A nanobody against the flagellar export chaperone FliS

The surface that this nanobody covers on FliS, a flagellar export chaperone from Bacillota, is largely helical. Leucine, methionine, valine and tyrosine side chains form a hydrophobic patch, with glutamates and an arginine alongside and the first few residues of the chain nearby. All structures here are computed, and so is every judgment of whether a swap helps, harms or preserves binding; nothing is measured.

The target sequence is: MALNPYQKYQQQSVMTMTPGEMLTRLFDELIKQLSAFKEYNSQKDYAQANDALQRAQRILRHLDATLDRQYEVSHGLSALYDYFIRRTVEANLRKDDAPIDEILPMVTELRDSFIQADRLARHGG

The starting nanobody is: QVQLQESGGGLVQPGGSLRLSCAASGTSFFLFLVGWYRQAPGKERELVASIVLKSLLRYAESVEGRFTISRDNVKNTLYLQMNSLKPEDTAMYYCRDIPRESWGQGTQVTVSS

Predicted structure:
Amino acid sequence: MALNPYQKYQQQSVMTMTPGEMLTRLFDELIKQLSAFKEYNSQKDYAQANDALQRAQRILRHLDATLDRQYEVSHGLSALYDYFIRRTVEANLRKDDAPIDEILPMVTELRDSFIQADRLARHGG
Amino acid sequence: QVQLQESGGGLVQPGGSLRLSCAASGTSFFLFLVGWYRQAPGKERELVASIVLKSLLRYAESVEGRFTISRDNVKNTLYLQMNSLKPEDTAMYYCRDIPRESWGQGTQVTVSS
């Protein structure tokens, strides 16, 4: 089965730009910070909640900055990372978990897609 | 740059079915988070269904079990299969590239007894 443009980009990124373990660690840290926001927000610790989302935003900006813009699919990823940043801003402003509950599954699916691409590149190659 | 074009709307009796299509043109960008919205007269646009990548699906409760969103990632085409249509489904249906906030022009769905 032919790979779609996103799957092709994932294979290239794993093999030429960022090691798969490094990219996976960035997504894992992003998930951790988004989850930490929900924990701190539930405790009404708004200072720590804000800090968690600012760290999440730094990770998203780093992911955006390291995109290989020679691939057309990277522009779609850039737009998606910007959307995630905007949802974190809304969550922090309103002290509302709902925007985080929306994007957490999406971040998780991206991470899982990169893990799958890395596994295929190492084993089936 | 990306242009969205909906099609497949029309007049249908209650209980009927329609399949909407949304084609992306202009450039071959992969649409990571896309969805269908609808707007009934006098109401705000509301999300009907969305899909991220290929498999994370979300539906409004009012359409769950009756509507199915799907996509063809090679063609950059988004679909909405609408079954068991009800008069309250009457609306202009729009597809949207959600992160870019880009809308199609819409396709009218009218369900009348």
């Amino acid at each position: 089965m032919a790979l779609n443009p996103y799957q092709k980009y994932q294979q290239q990124s794993v093999m030429t730009m960022t090691p798969g373990e490094m990219l996976t660690r960035l997504f894992d840290e992003l998930i951790k910070q988004l989850s930490a926001f929900k924990e701190y927000n539930s405790q009404k610790d708004y200072a720590q909640a804000n800090d968690a989302l600012q760290r999440a935003q730094r990770i998203l900006r780093h992911l955006d900055a390291t995109l290989d813009r020679q691939y057309e699919v990277s522009h779609g990823l850039s737009a998606l990372y910007d959307y995630f940043i905007r949802r974190t801003v809304e969550a922090n402003l309103r002290k509302d978990d709902a925007p985080i509950d929306e994007i957490l599954p999406m971040v998780t699916e991206l991470r899982d897609s990169f893990i799958q691409a890395d596994r295929l590149a190492r084993h089936g190659g | 740059q990306v242009q969205l074009q909906e099609s497949g709307g029309g007049l249908v009796q209650p209980g009927g079915s329609l399949r909407l299509s949304c084609a992306a043109s202009g450039t071959s960008f992969f649409l990571f988070l896309v969805g269908w919205y609808r707007q009934a007269p006098g109401k705000e646009r509301e999300l009907v269904a969305s899909i991220v990548l290929k498999s994370l699906l979300r539906y409004a409760e009012s359409v769950e079990g009756r509507f199915t969103i799907s996509r063809d990632n090679v063609k950059n085409t988004l679909y909405l299969q609408m079954n068991s249509l009800k008069p309250e489904d009457t609306a202009m249906y729009y597809c949207r590239d959600i992160p870019r906030e880009s809308w199609g022009q819409g396709t009218q769905v009218t369900v009348s007894s």

At the outset, the binder's CDR1 loop lays Phe30, Phe32 and Leu33 on the hydrophobic patch. CDR2 covers target Met106 and Glu109, while CDR3 reaches target Tyr83 and Arg86. Each candidate is made from the current lead, initially this starting design, and compared with it.

Introduced into the current lead, Glu101Tyr produces a predicted loss in binding. In CDR3, Glu101 forms a salt bridge with target Arg86. The tyrosine hydrogen-bonds to that arginine and rests against it, but these neutral contacts seem a poor substitute for an opposite charge. The glutamate stays.

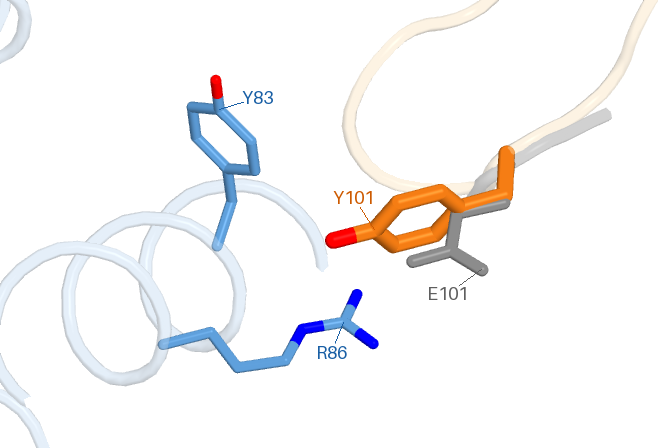
Glu101Tyr beside target Tyr83 and Arg86, with the old side chain in gray, the new one in orange and target residues in blue. The close-ups each come from a single predicted structure, whose polar contacts are dashed; some don't hold up in repeat predictions, and the text doesn't count them.

One would expect the Pro99Gln candidate to bind far more weakly than the current lead. This CDR3 proline lies against target Ala79, Leu80 and Tyr83 and makes a backbone hydrogen bond to Arg86. With glutamine, the binder cannot be placed reliably, perhaps because a flexible, polar residue supplies neither the ring's nonpolar surface nor its restraint on the loop. The proline is retained.

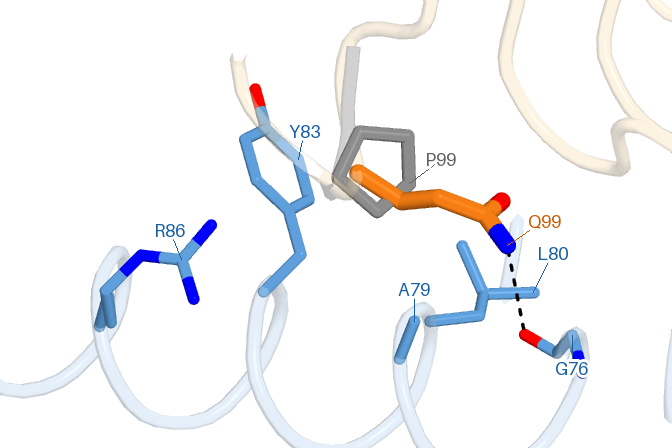
Pro99Gln with target Gly76, Ala79, Leu80, Tyr83 and Arg86.

Predicted affinity after Lys54Pro stands about level with that of the current lead. The CDR2 lysine only grazes target Glu109, whereas proline settles against both Glu109 and Asn4. Meanwhile binder Phe30 loses touch with target Val73, so the gains and losses may cancel. The starting design remains the lead.

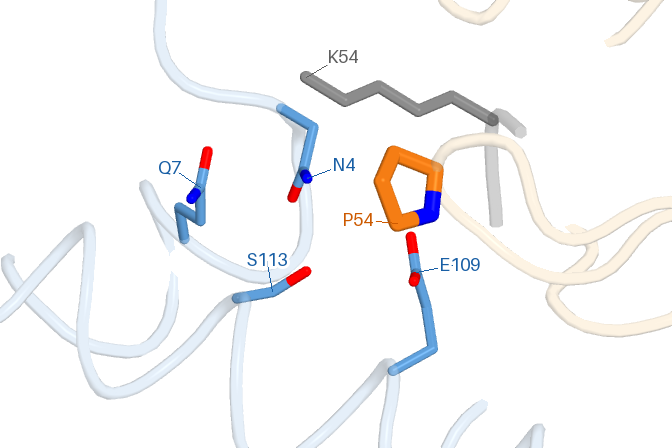
Lys54Pro with target Asn4, Gln7, Glu109 and Ser113.

The model says Leu33Gly strengthens the interface. The CDR1 leucine touches target Leu80, Tyr83 and Met106, and glycine keeps no lasting contact at all. Elsewhere, binder Leu53 gains target Met106 and binder Leu56 gains target Glu109, although binder Pro99 parts from target Tyr83. Removing bulk plausibly lets CDR2 sit more closely. This candidate becomes the current lead, and Gly33 is carried forward.

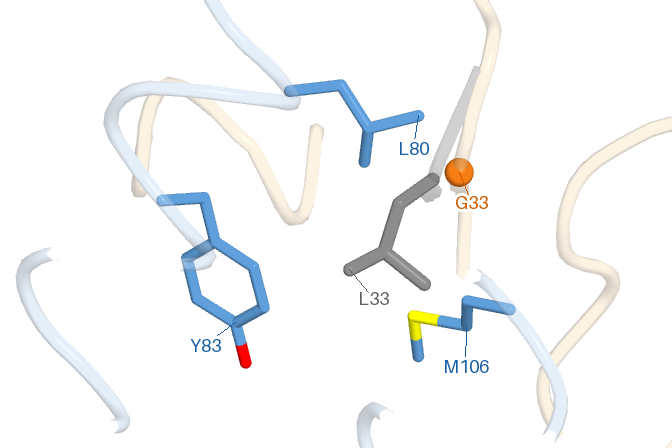
Leu33Gly with target Leu80, Tyr83 and Met106.

Lys54Pro, now made alongside Gly33, is expected to weaken binding. In this lead, Lys54 makes a backbone hydrogen bond to target Glu109, which proline trades for contact with target Tyr6. Binder Ser55 and Leu56 also lose their hold on Glu109, and framework Asn73 leaves target Asn4. Proline has no amide hydrogen to donate, and the same swap probably costs more here because there is now a bond to break. It is set aside.

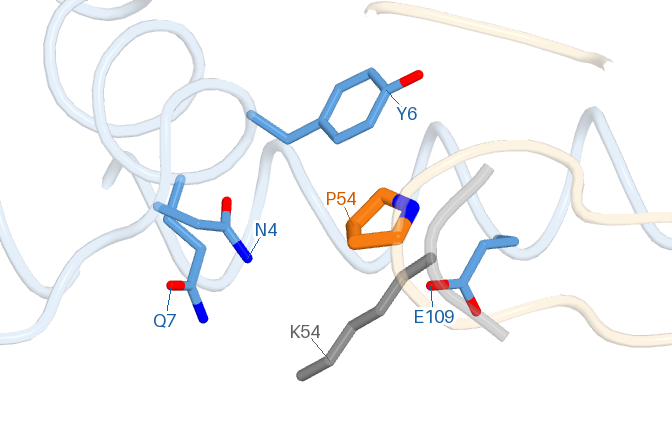
Lys54Pro with target Asn4, Tyr6, Gln7 and Glu109.

Introduced together, Lys54Pro, Leu56Lys and Leu57Lys produce essentially no net change in predicted binding. Pro54 again exchanges the bond to target Glu109 for contact with Tyr6. Binder Leu56 covers target Pro105, Met106 and Glu109, of which lysine keeps only Glu109, while position 57 has no stable contact either way. The binder shifts, bringing its Phe30 onto target Ala79 and shedding contacts at its Leu53, Ser55 and Asn73. The new seating may offset those losses, but the lead is unchanged.

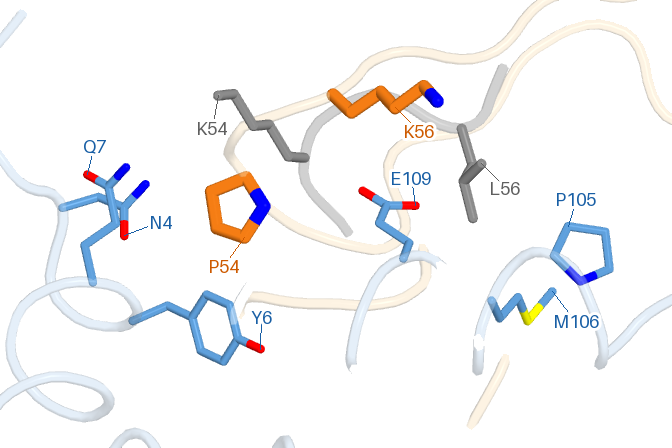
Lys54Pro and Leu56Lys with target Asn4, Tyr6, Gln7, Pro105, Met106 and Glu109.

One would expect Leu56Lys alone to make binding much weaker than in the current lead. The lysine gives up leucine's packing against target Pro105 and Met106 and scarcely reaches Glu109. With the rest of the binder unaltered, nothing appears to repay the lost hydrophobic contact, and the candidate is dropped.

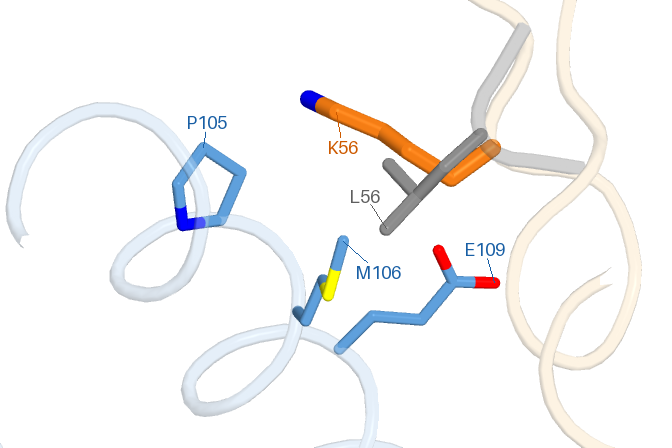
Leu56Lys with target Pro105, Met106 and Glu109.

Computed affinity after Phe30Gly stands below that of the current lead. In this background, neither residue at this CDR1 position holds a steady contact, so the effect is presumably indirect. Binder Leu31 picks up target Pro5, while binder Asn73 and Arg100 let go of target Asn4 and Ala79, respectively. The lead stays as it is.

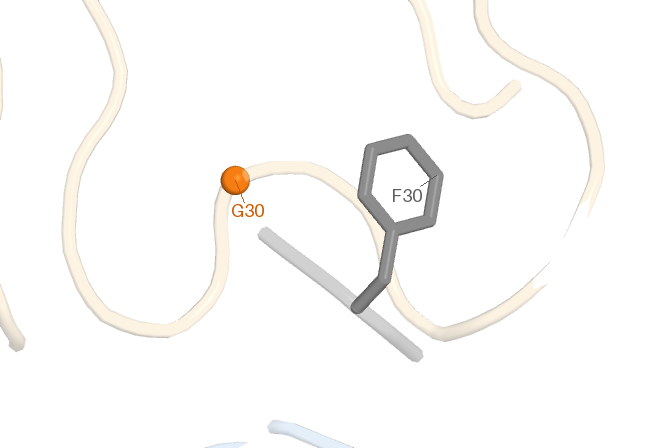
Phe30Gly, with the old binder laid onto the new pose and no target residue near enough to draw.

According to the model, Val52Met, Leu53Asn and Ile98Tyr together weaken the interface greatly. In the lead, Val52 touches target Met106, Leu53 nestles among target Tyr6, Met106, Glu109 and Leu110, and Ile98 meets target Tyr83. The candidate has no dependable bound arrangement and is discarded. Crowding or added polarity could be responsible, but no one swap can be singled out.

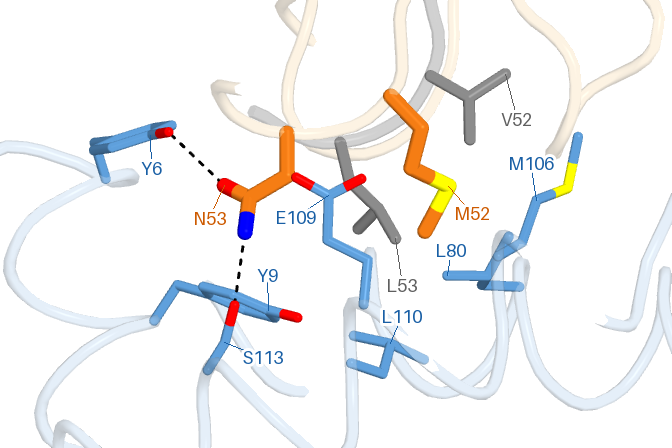
Leu53Asn and Val52Met with target Tyr6, Leu80, Met106, Glu109 and Leu110.

The combination of Phe29Arg, Leu53Trp and Pro99Ile is expected to weaken binding sharply. Arg29, at a previously unengaged CDR1 position, forms a salt bridge with target Glu72. Trp53 keeps target Glu109 and Leu110 and trades Tyr6 and Met106 for Leu77 and a hydrogen bond to Ser113. Ile99 keeps proline's contacts and adds target Tyr83. Binder Lys54 loses its bond to target Glu109 and binder Asn73 leaves target Asn4, but the contacts do not readily explain so large a fall. None of these swaps is kept.

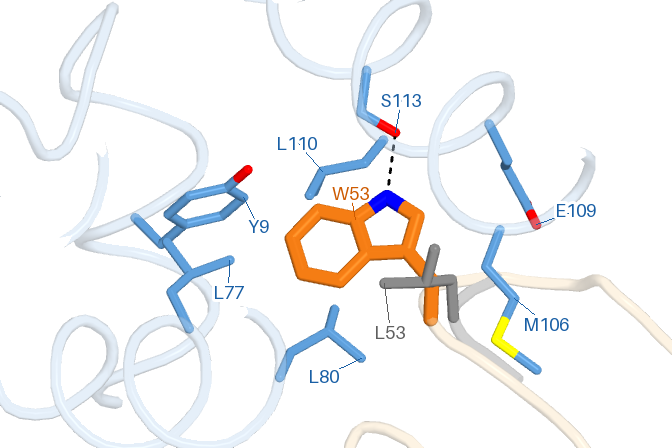
Leu53Trp with target Leu77, Met106, Glu109, Leu110 and Ser113.

Introduced into the current lead, Phe32Tyr, Lys54Ser and Ile98Met produce a large predicted loss in binding. Binder Phe32 ordinarily lies against target Tyr6, Val73 and Gly76, with Lys54 bonded to target Glu109 and Ile98 against target Tyr83. The candidate's position is too uncertain for new contacts to be read. A hydroxyl on the ring may suit that mostly nonpolar spot poorly, though the other swaps could matter as much. The lead is retained.

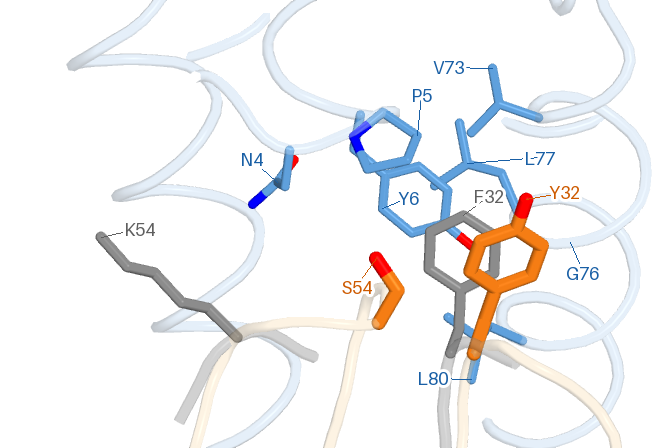
Phe32Tyr and Lys54Ser with target Asn4, Tyr6, Val73, Gly76, Leu77 and Leu80.

One would expect a candidate bearing Phe29Leu, Phe32Glu and Leu56Phe to bind far less tightly than the current lead. No trustworthy complex emerges, and it goes no further. Binder Phe29 has no regular contact to lose, but glutamate puts a charge where Phe32 meets target Val73 and Gly76, and phenylalanine adds bulk where Leu56 meets target Pro105 and Met106. Burying a charge is a likely cost, although it is not tested alone.

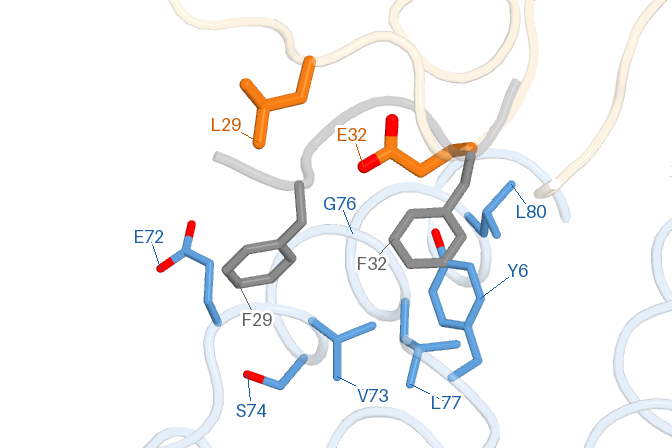
Phe32Glu and Phe29Leu with target Tyr6, Glu72, Val73, Gly76, Leu77 and Leu80.

Modelled affinity after Leu53Ala falls below that of the current lead. Alanine still touches target Glu109 but no longer reaches Tyr6, Met106 or Leu110, and binder Lys54 loses its backbone bond. A new contact between binder Val74 and target Asn4 evidently does not compensate. This isolated swap suggests that leucine's nonpolar reach matters, and Leu53 stays.

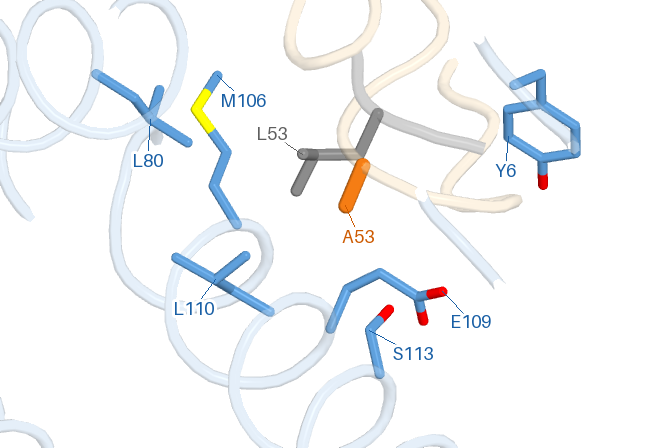
Leu53Ala with target Tyr6, Leu80, Met106, Glu109, Leu110 and Ser113.

The model says Phe29Tyr, Leu53Tyr and Pro99Phe together weaken the interface severely. Binder Phe29 is not engaged, but the other swaps put large rings where Leu53 meets target Met106 and Leu110 and where Pro99 meets target Ala79 and Leu80. These sites may be overfilled, though without a credible placement that remains conjecture. The candidate is not adopted.

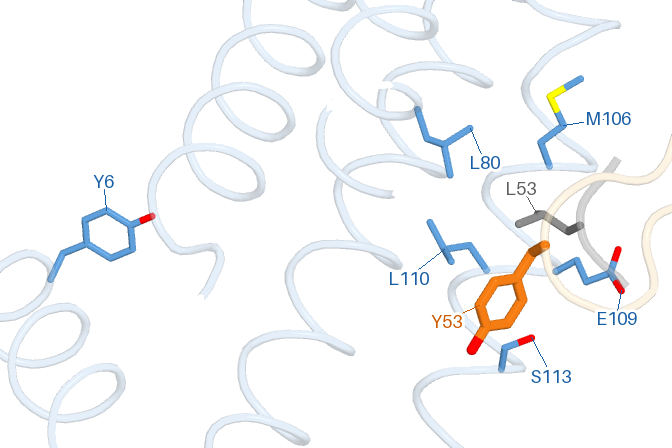
Leu53Tyr with target Tyr6, Leu80, Met106, Glu109, Leu110 and Ser113.

Made together, Phe30Gly, Lys54Pro and Leu56Lys are expected to improve binding. Position 30 remains out of steady contact, Pro54 gives up the bond to target Glu109, and Lys56 retains only Glu109 from leucine's partners. The binder shifts, however: its Leu31 meets target Glu72, its Val52 reaches target Leu80, and its Leu53 gains a backbone hydrogen bond to Glu109. In exchange, binder Leu53 leaves target Met106, Ser55 loses its bond to Glu109, and Asn73 leaves target Asn4. Each swap alone lowers this same lead's predicted binding, so the benefit seems to come from a seating they favor jointly. All three are carried forward in the new lead.

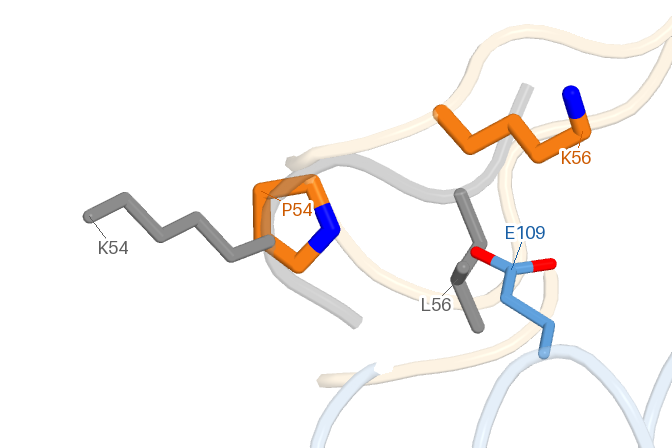
Leu56Lys and Lys54Pro with target Glu109, the old binder laid onto the new pose.

Introduced into this lead, Phe32Val, Val52Ile and Leu53Asn produce a steep loss in computed binding. Phe32 spans target Val73, Gly76, Leu77 and Leu80, whereas valine touches just Gly76 and Tyr6. Ile52 keeps target Met106, trades Leu80 for Glu109 and Leu110, and makes a backbone hydrogen bond to Tyr6. Asn53 abandons target Glu109 and Leu110 to hydrogen-bond with Asn4. Thinner coverage of the hydrophobic patch is a plausible shared cause, and the swaps are dropped.

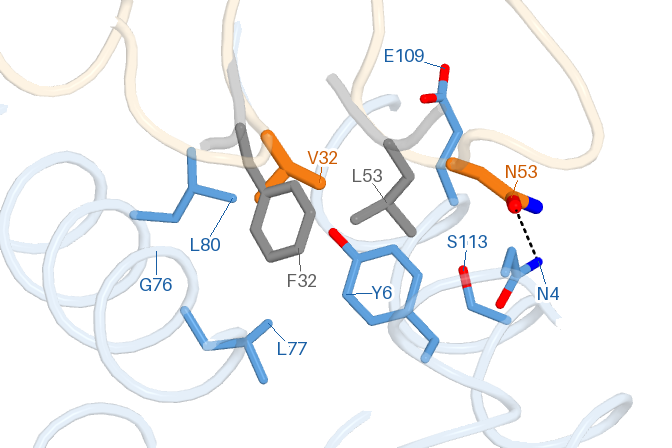
Leu53Asn and Phe32Val with target Asn4, Tyr6, Gly76, Leu77, Leu80 and Glu109.

Predicted affinity after Val52Ile, Arg96Phe and Glu101Tyr stands far below that of the current lead. In the lead, Val52 lies against target Leu80 and Met106, while Arg96 and Glu101 of CDR3 form salt bridges with target Glu102 and Arg86, respectively. The candidate finds no convincing position on FliS and is not kept. Removing the charges probably contributes, in keeping with Glu101Tyr alone, but each swap's share is unknown.

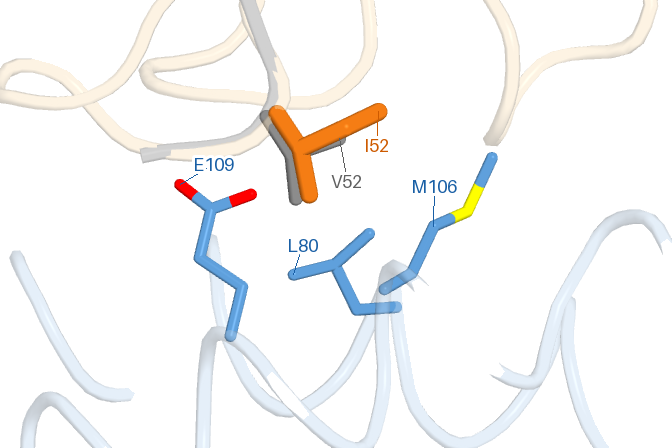
Val52Ile with target Leu80, Met106 and Glu109, the candidate laid onto the earlier design's pose.

The best design overall carries Phe30Gly, Leu33Gly, Lys54Pro and Leu56Lys. It is predicted to bind far better than the starting nanobody, and its interface is modelled with confidence.

Its sequence is: QVQLQESGGGLVQPGGSLRLSCAASGTSFGLFGVGWYRQAPGKERELVASIVLPSKLRYAESVEGRFTISRDNVKNTLYLQMNSLKPEDTAMYYCRDIPRESWGQGTQVTVSS

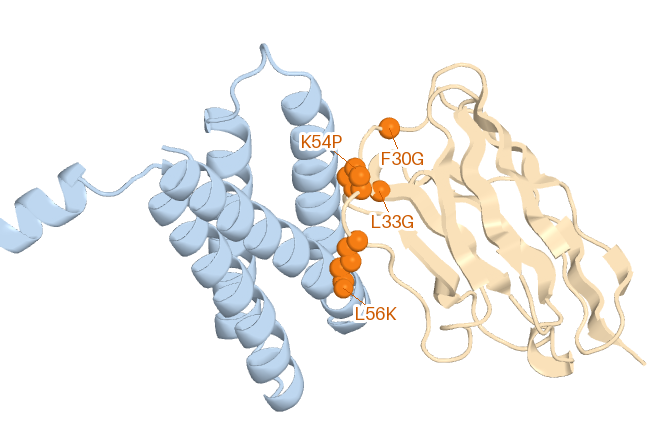
The whole final complex, with the target in pale blue, the binder in pale orange and the side chains that differ from the start as orange spheres.

On this face of FliS, the predictions favor a hydrophobic center flanked by matched charges. Binder Phe32 supplies a nonpolar ring over target Val73, Gly76, Leu77 and Leu80, with binder Leu31 beside it. Medium-sized aliphatic residues suit binder positions 52 and 53, which together cover target Leu80, Met106 and Leu110. In CDR3, Ile98 meets target Tyr83 and compact Pro99 meets target Ala79 and Leu80. Around them, binder Arg58, Arg96 and Glu101 pair with target Glu109, Glu102 and Arg86, respectively, and backbone hydrogen bonds further secure Glu109 and Arg86.

Within the binder, the predictions also favor glycine over leucine at 33, and favor Gly30, Pro54 and Lys56 as a set rather than singly. They argue against trimming Leu53 to alanine, placing glutamine at 99 or exchanging Glu101 for tyrosine. Less certainly, since the evidence comes from combined swaps, they discourage smaller or more polar residues at 32, asparagine at 53, and bulkier side chains at 52, 53 and 99.